# Side-chain choices in a minibinder against a PIN family toxin

The target is the PIN family toxin component of a toxin-antitoxin system from Pseudomonadota.

Target sequence: MKVFLDTNVWLSATVFAGLCEAILTECHQRDWLLTTQLVQVEAHEVLERKFPQLPQSRALFDDIWAEAKCVPDVGEPADDNDVRLVRAASLAGAGVFVTGDKRVLTWGRESDMQILSPRDAWVLLFTARVSG

Starting binder: MDELKYFYFMTDVENMGTEEDYEKALSNLSNTIAYLGYLLSTGKAKSRLHPRFFKFAIDNYKYLKKELEERRAQ

In silico complex, binder last:
């Protein structure tokens, strides 16, 4: 399975740990992570602006992100990064796109890719672990 | 488990500002410390990221707790 994590999921994992950390760690362990450079750009901007006093969050993000498979950014529409990320993930063959963004969650899916909250993604992963 | 608390907190990373936001973050980090501490101490930690997130969660907990206490003193 291929999983694309929205920027807000990466940020929550690498600043606050908890649910998003559990999702990130599981997907990383299974080698399921897809990402784009747009995620990296957005995450760096927020970490530098909001958490400059937490260099360990930046280092942790960089190290884990570098081990995800970076897929091409679609570049359009230039004024809607959410659409760009969802399109890039779908074109790269992600089965799941995980996001905390309520607007994006209302889209439900993109082609064959499910758009899931962190809660729903965690339930999916937990159910698979218990079953297997 | 009510992941919506963590979810709202996550989606508000850019807008984090209330004492409630800090309290949710501290609870999140505390739960991570307890869980990963259990996995590490019992030999059940399978991910090589578990030791890094354990140390990270301790460090960020201390930082955010200090920030909350300073905010409350204002």
């Amino acid at each position: 399975m291929k999983v694309f994590l929205d920027t807000n999921v990466w940020l929550s994992a690498t600043v606050f740990a908890g649910l998003c950390e559990a999702i990130l760690t599981e997907c990383h362990q299974r080698d399921w992570l897809l990402t784009t450079q747009l995620v990296q750009v957005e995450a760096h901007e927020v970490l530098e602006r909001k958490f400059p006093q937490l260099p360990q969050s930046r280092a942790l993000f960089d190290d884990i992100w570098a081990e995800a498979k970076c897929v091409p950014d679609v570049g359009e529409p230039a004024d809607d990064n959410d659409v760009r990320l969802v399109r890039a993930a779908s074109l790269a063959g992600a089965g799941v796109f995980v996001t905390g963004d309520k607007r994006v969650l209302t889209w439900g899916r993109e082609s064959d890719m499910q758009i899931l909250s962190p809660r729903d993604a965690w339930v999916l992963l937990f159910t698979a672990r218990v079953s297997g | 488990m009510d992941e919506l608390k963590y979810f709202y907190f996550m989606t508000d990373v850019e807008n984090m500002g209330t004492e409630e936001d800090y309290e949710k973050a501290l609870s999140n980090l505390s739960n991570t410390i307890a869980y990963l501490g259990y996995l590490l101490s019992t030999g059940k930690a399978k991910s090589r990221l578990h030791p890094r997130f354990f140390k990270f969660a301790i460090d960020n907990y201390k930082y955010l707790k200090k920030e909350l206490e300073e905010r409350r003193a204002q």

The structures and binding effects described here, however plausible, are computed rather than measured.

## The binder's helices and N-terminal loop

The first mutant is Glu3Ile/Leu64Phe. In the starting binder, Glu3 grazes target Trp122, and Leu64, in helix 2, rests against target Phe16. Next to this parent, the mutant is predicted to bind better. Ile3 settles against the tryptophan, while Phe64 reaches target Val15, Phe16, Phe51 and Leu54. Either replacement could help by burying more nonpolar surface. This mutant becomes the parent.

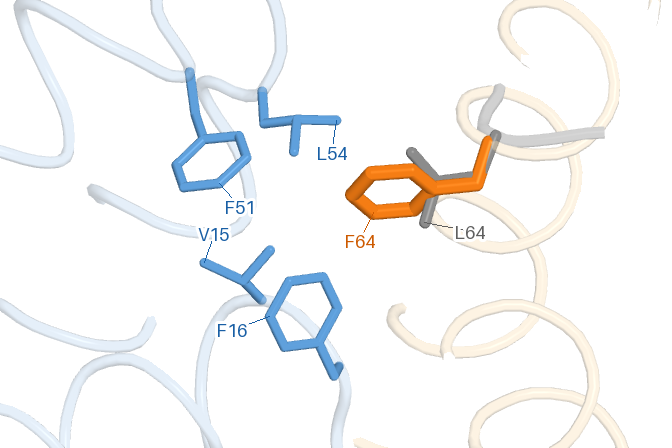
Leu64Phe among target Val15, Phe16, Phe51 and Leu54, with the old side chain gray, the new one orange and target residues blue. Only one of the repeated predictions is pictured each time, with dashes for its possible hydrogen bonds; the description keeps to bonds found in a majority of the models.

His50Phe/Arg52Lys alters helix 2, where His50 touches target Thr25, and Arg52 meets target Leu60 and forms a salt bridge with Asp63. Bearing these replacements, the binder has about the same predicted strength, so the parent stays. Phe50 makes only glancing contact, but Lys52 keeps the bridge, which may be enough.

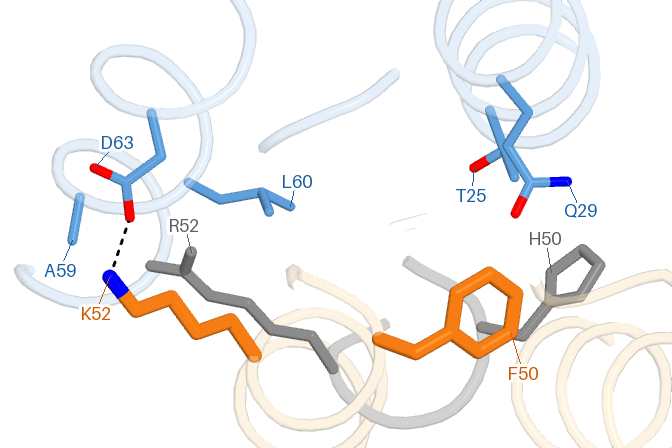
His50Phe/Arg52Lys near target Thr25, Gln29, Leu60 and Asp63.

In Phe7Gly/Met16Ile, both positions lie in the N-terminal loop. Phe7 covers target Gly18 and Leu19; Met16 touches target Phe16 and Phe51 and makes a backbone hydrogen bond to Lys50. With this pair, the modelled interaction is severely undermined. Neither new residue holds a steady contact, and the binder shifts. Lost packing and glycine's flexibility are plausible causes.

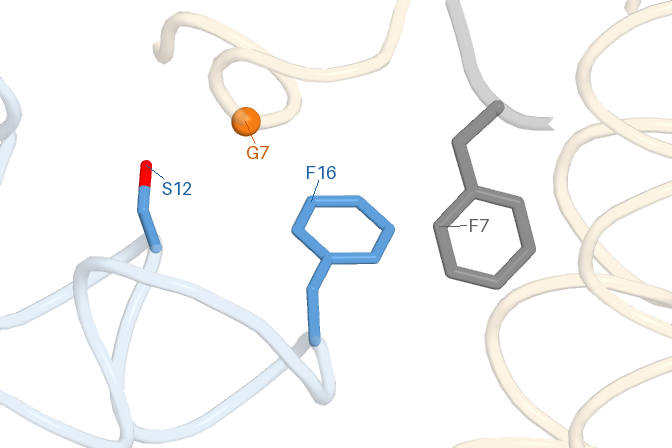
Phe7Gly near target Ser12 and Phe16, with the parent laid onto the new pose.

Arg48His/Asn60Val changes loop residue Arg48, which pairs with target Glu67, and Asn60 of helix 2, which hydrogen-bonds to target Gln56, Ser57 and the Val15 backbone. Compared with the parent, predicted binding is far worse. His48 trades the salt bridge for a hydrogen bond, and Val60 merely touches target Val15. The lost polar interactions probably matter.

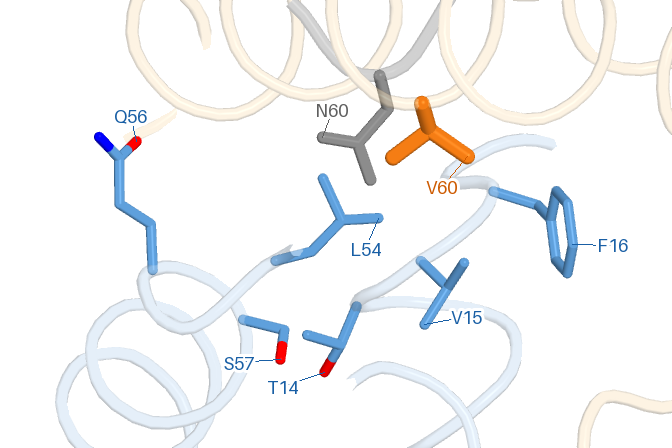
Asn60Val near target Val15, Gln56 and Ser57.

Thr32Ile/Leu49Phe spans both helices. Thr32 touches target Ala17 and hydrogen-bonds to the Gly18 backbone, while Leu49 nestles among target Thr25, His28 and Ile64. So altered, the binder is expected to bind much less strongly. Ile32 cannot make the hydrogen bond, and Phe49 exchanges target Thr25 for Glu67; either change could be responsible.

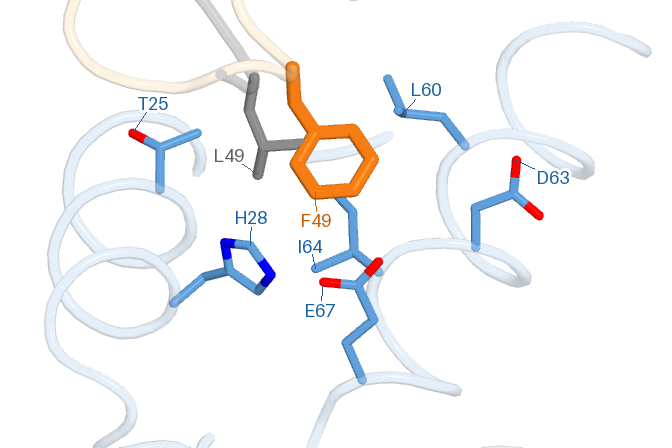
Leu49Phe near target Thr25, His28, Ile64 and Glu67.

Phe7Tyr/Phe56Lys alters the ring over target Gly18 and Leu19, and a helix 2 ring lying against target Thr14, Val15, Gln56, Ser57 and Leu60. The computed interaction is essentially undisturbed, and the parent is retained. Tyr7 keeps only target Gly18. Lys56 preserves some packing, pairs with target Glu21 and hydrogen-bonds to the Ala13 backbone, perhaps compensating for the missing ring.

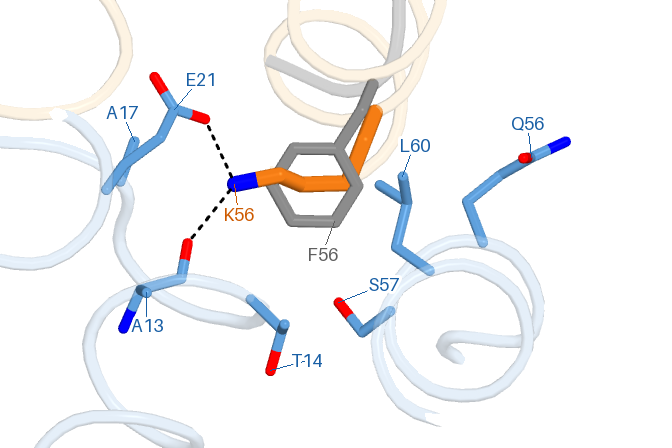
Phe56Lys near target Ala13, Thr14, Glu21 and Leu60.

## Around target Phe16, Phe51 and Leu60

Val13Trp/Tyr63His replaces a loop valine touching target Leu11, Phe16 and Phe51, and a helix 2 tyrosine against target Gln53 and Leu54. Next to the parent, this mutant is predicted to bind far worse. It cannot be placed reliably on the target, so crowding by tryptophan is only a guess.

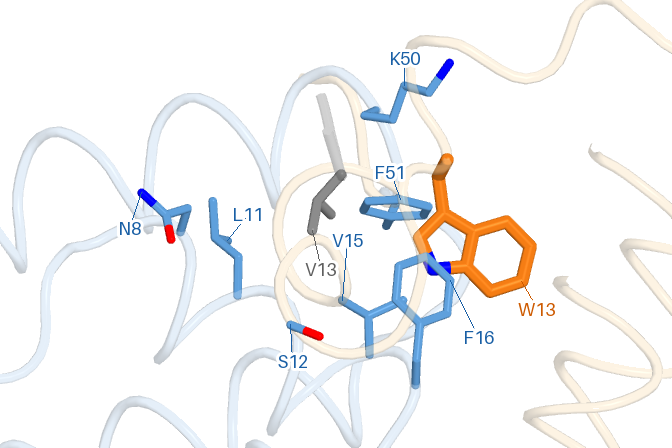
Val13Trp laid onto the parent's pose, near target Leu11, Phe16 and Phe51.

Next comes Glu14Val/Leu29Ile. Loop residue Glu14 bridges to target Arg49 and touches Val46, though it lies near the like-charged Glu45. Leu29, in helix 1, meets target Phe16. Bearing both replacements, the binder has much lower predicted affinity. It adopts a different pose, with neither new residue steadily engaged. The salt bridge, leucine's shape or both may help position the parent.

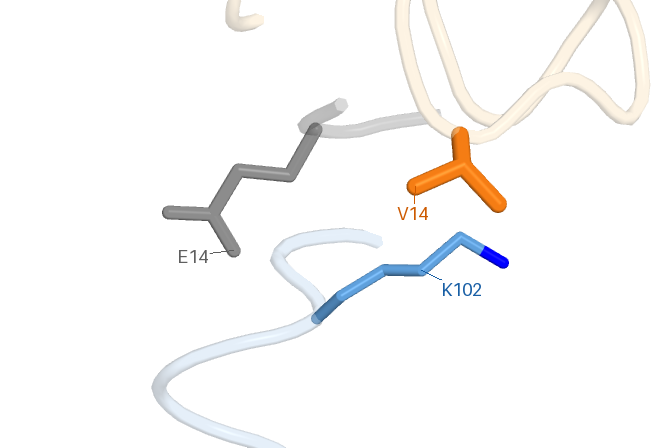
Glu14Val near target Lys102, with the parent laid onto the new pose.

Met16Phe/Phe56Leu changes the methionine against target Phe16 and Phe51 and the ring beside target Thr14, Val15 and Leu60. Due to this pair, the modelled interaction is reinforced. Binder Phe16 keeps methionine's partners and backbone hydrogen bond, while Leu56 still meets target Gln56, Ser57 and Leu60. Aromatic packing in the loop or an easier fit for helix 2 may explain the gain. Both replacements are carried forward.

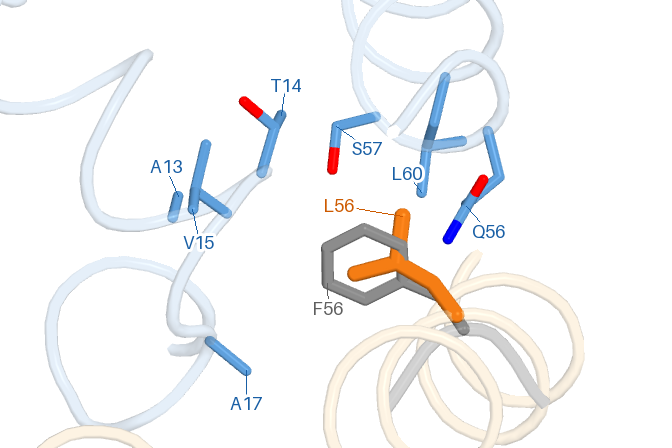
Phe56Leu near target Thr14, Val15, Gln56, Ser57 and Leu60.

Thr11Asn/Leu56Ser exchanges that new leucine and a loop threonine touching target Asn8 and Gly100. Relative to the parent, predicted binding is far worse. The binder shifts, Asn11 has no lasting contact, and Ser56 only skims the surface. Serine may be too short to supply the packing that leucine, phenylalanine and lysine offer, although Asn11 could share the blame.

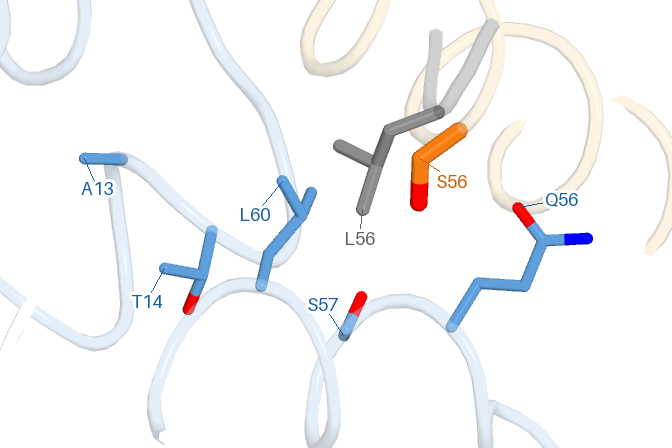
Leu56Ser near target Thr14, Gln56, Ser57 and Leu60.

In Phe9Asp/Asp59Glu, the outgoing loop residue Phe9 contacts target Leu19, Pro118 and Arg119, with a backbone hydrogen bond to Ser12. Asp59, in helix 2, touches target Gln56. With these replacements, the binder is predicted to bind more strongly and becomes the parent. Asp9 only brushes target Lys102, and Glu59 keeps the same partner, so the contacts do not explain the gain.

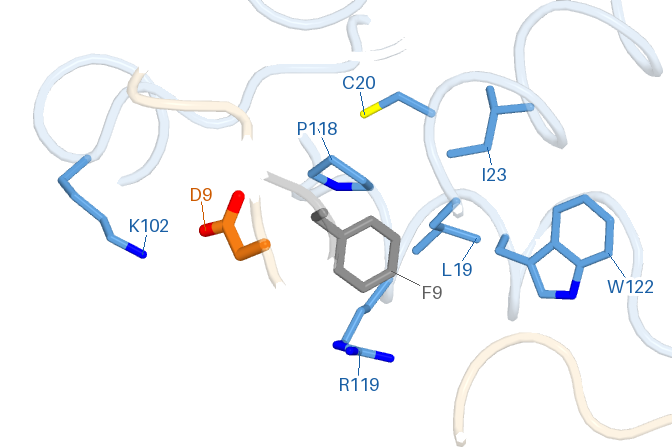
Phe9Asp near target Leu19, Lys102, Pro118 and Arg119.

Met10Asp/Val13Phe lies within the loop. Met10 touches target Phe16 and makes a backbone hydrogen bond to Ser12; Val13 meets target Leu11 and Phe51. Due to these replacements, the computed interaction is undermined. Asp10 hardly engages, and although Phe13 reaches more of the target, binder Phe16 loses its hydrogen bond to target Lys50. Lost methionine packing or a nudged loop may outweigh the added contact.

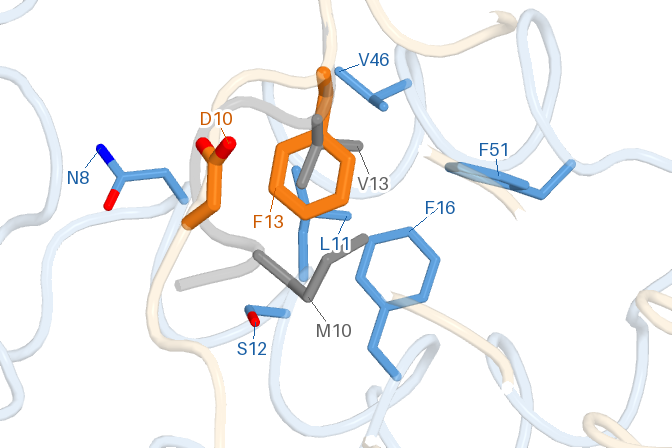
Met10Asp/Val13Phe near target Leu11, Ser12, Phe16 and Phe51.

## Around target Glu21 and Ile64, and the periphery

Phe16Leu/Phe53Gln removes the binder's loop ring against target Phe16 and Phe51, and a helix 2 ring among target Thr14, Glu21, Leu24, Leu60 and Ile64. Next to the parent, the mutant is expected to bind worse. Leu16 loses target Phe51 and the Lys50 hydrogen bond. Gln53 hydrogen-bonds to target Glu21 and Thr25, apparently too little to repay the combined losses.

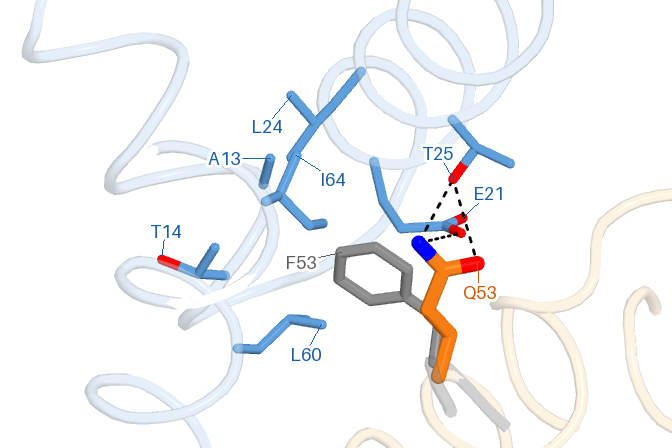
Phe53Gln near target Glu21, Leu24, Thr25, Leu60 and Ile64.

Gly17Asp/Ser27Glu changes a loop position and a helix 1 position, neither in steady contact with the target. Bearing them, the binder has roughly unchanged predicted strength, and the parent stays. The new carboxylates also remain unengaged, which probably explains the tolerance.

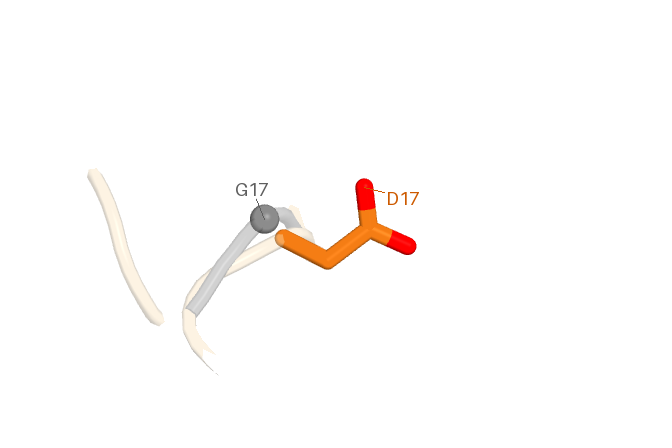
Gly17Asp, with no target residue close enough to draw.

Lys46Tyr/Leu56Ser replaces a loop lysine grazing target Gln29 and the leucine against target Gln56, Ser57 and Leu60. With this pair, the modelled interaction is greatly weakened. Tyr46 remains marginal, Ser56 retains only target Gln56, and the binder shifts. A second large loss with serine points toward position 56, without isolating it.

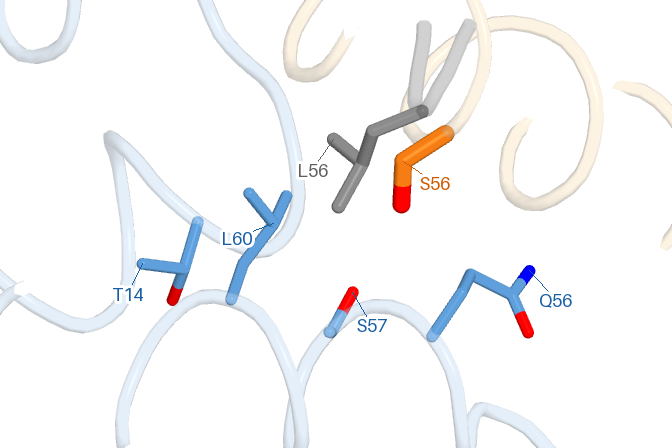
Leu56Ser beside target Thr14, Gln56, Ser57 and Leu60.

Asn15His/Leu49Phe alters a loop asparagine brushing target Lys50 and the leucine among target Thr25, His28 and Ile64. Against the parent, predicted binding is far worse. His15 has no stable partner, the pose moves, and Phe49 again leaves target Thr25, now meeting Asp63 and Glu67. The recurrence suggests that the ring fits this site poorly.

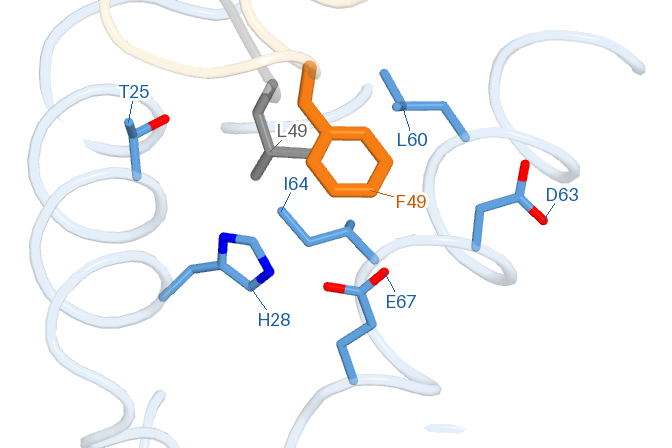
Leu49Phe beside target Thr25, His28, Asp63, Ile64 and Glu67.

Leu4Tyr/Phe53Arg changes a loop leucine against target Leu19, Arg119 and Trp122, and the ring reaching target Leu24, Leu60 and Ile64. Carrying both, the binder is predicted to bind less strongly. Tyr4 keeps the same partners. Arg53 pairs with target Glu21 and hydrogen-bonds to Thr25 but, like glutamine, abandons the nonpolar pocket, the likely cost.

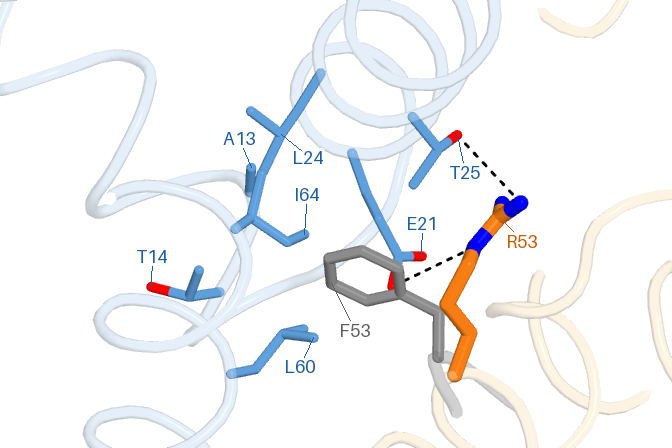
Phe53Arg near target Glu21, Leu24, Thr25, Leu60 and Ile64.

## The whole interface

The best design carries Glu3Ile/Phe9Asp/Met16Phe/Phe56Leu/Asp59Glu/Leu64Phe and is predicted to bind far better than the start.

Final binder: MDILKYFYDMTDVENFGTEEDYEKALSNLSNTIAYLGYLLSTGKAKSRLHPRFFKLAIENYKYFKKELEERRAQ

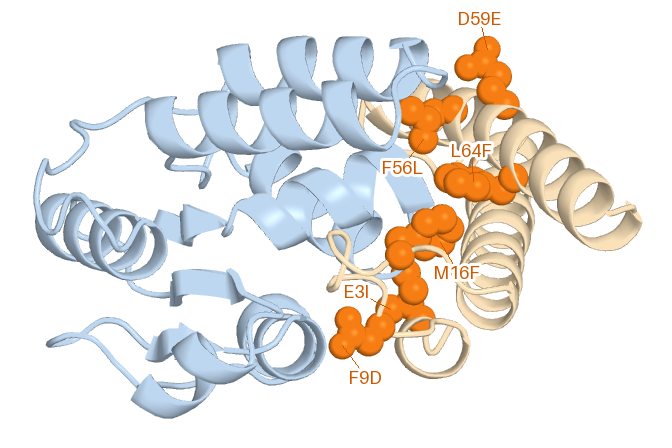
The final complex, with the target pale blue, the binder pale orange and side chains that differ from the start as orange spheres.

Because replacements come in pairs, preferences at single positions are inferences. The predictions favor nonpolar cover around target Phe16 and Phe51, supplied by binder Met10, Val13, Phe16, Leu29 and Phe64, and at target Trp122, supplied by binder Ile3 and Leu4. Along helix 2, they favor leucine at 49, phenylalanine at 53 and a side chain long enough to pack at 56, such as leucine. They also favor keeping the hydrogen bonds of binder Thr32 and Asn60, an acid at 14 facing target Arg49, and positive charges at 48 and 52 facing target Glu67 and Asp63. Acidic residues are accommodated at binder positions 9, 17, 27 and 59.

The predictions argue against aromatic rings at binder positions 13 and 49, glycine at 7, serine at 56, and polar residues at 53, even ones that gain a hydrogen bond or salt bridge.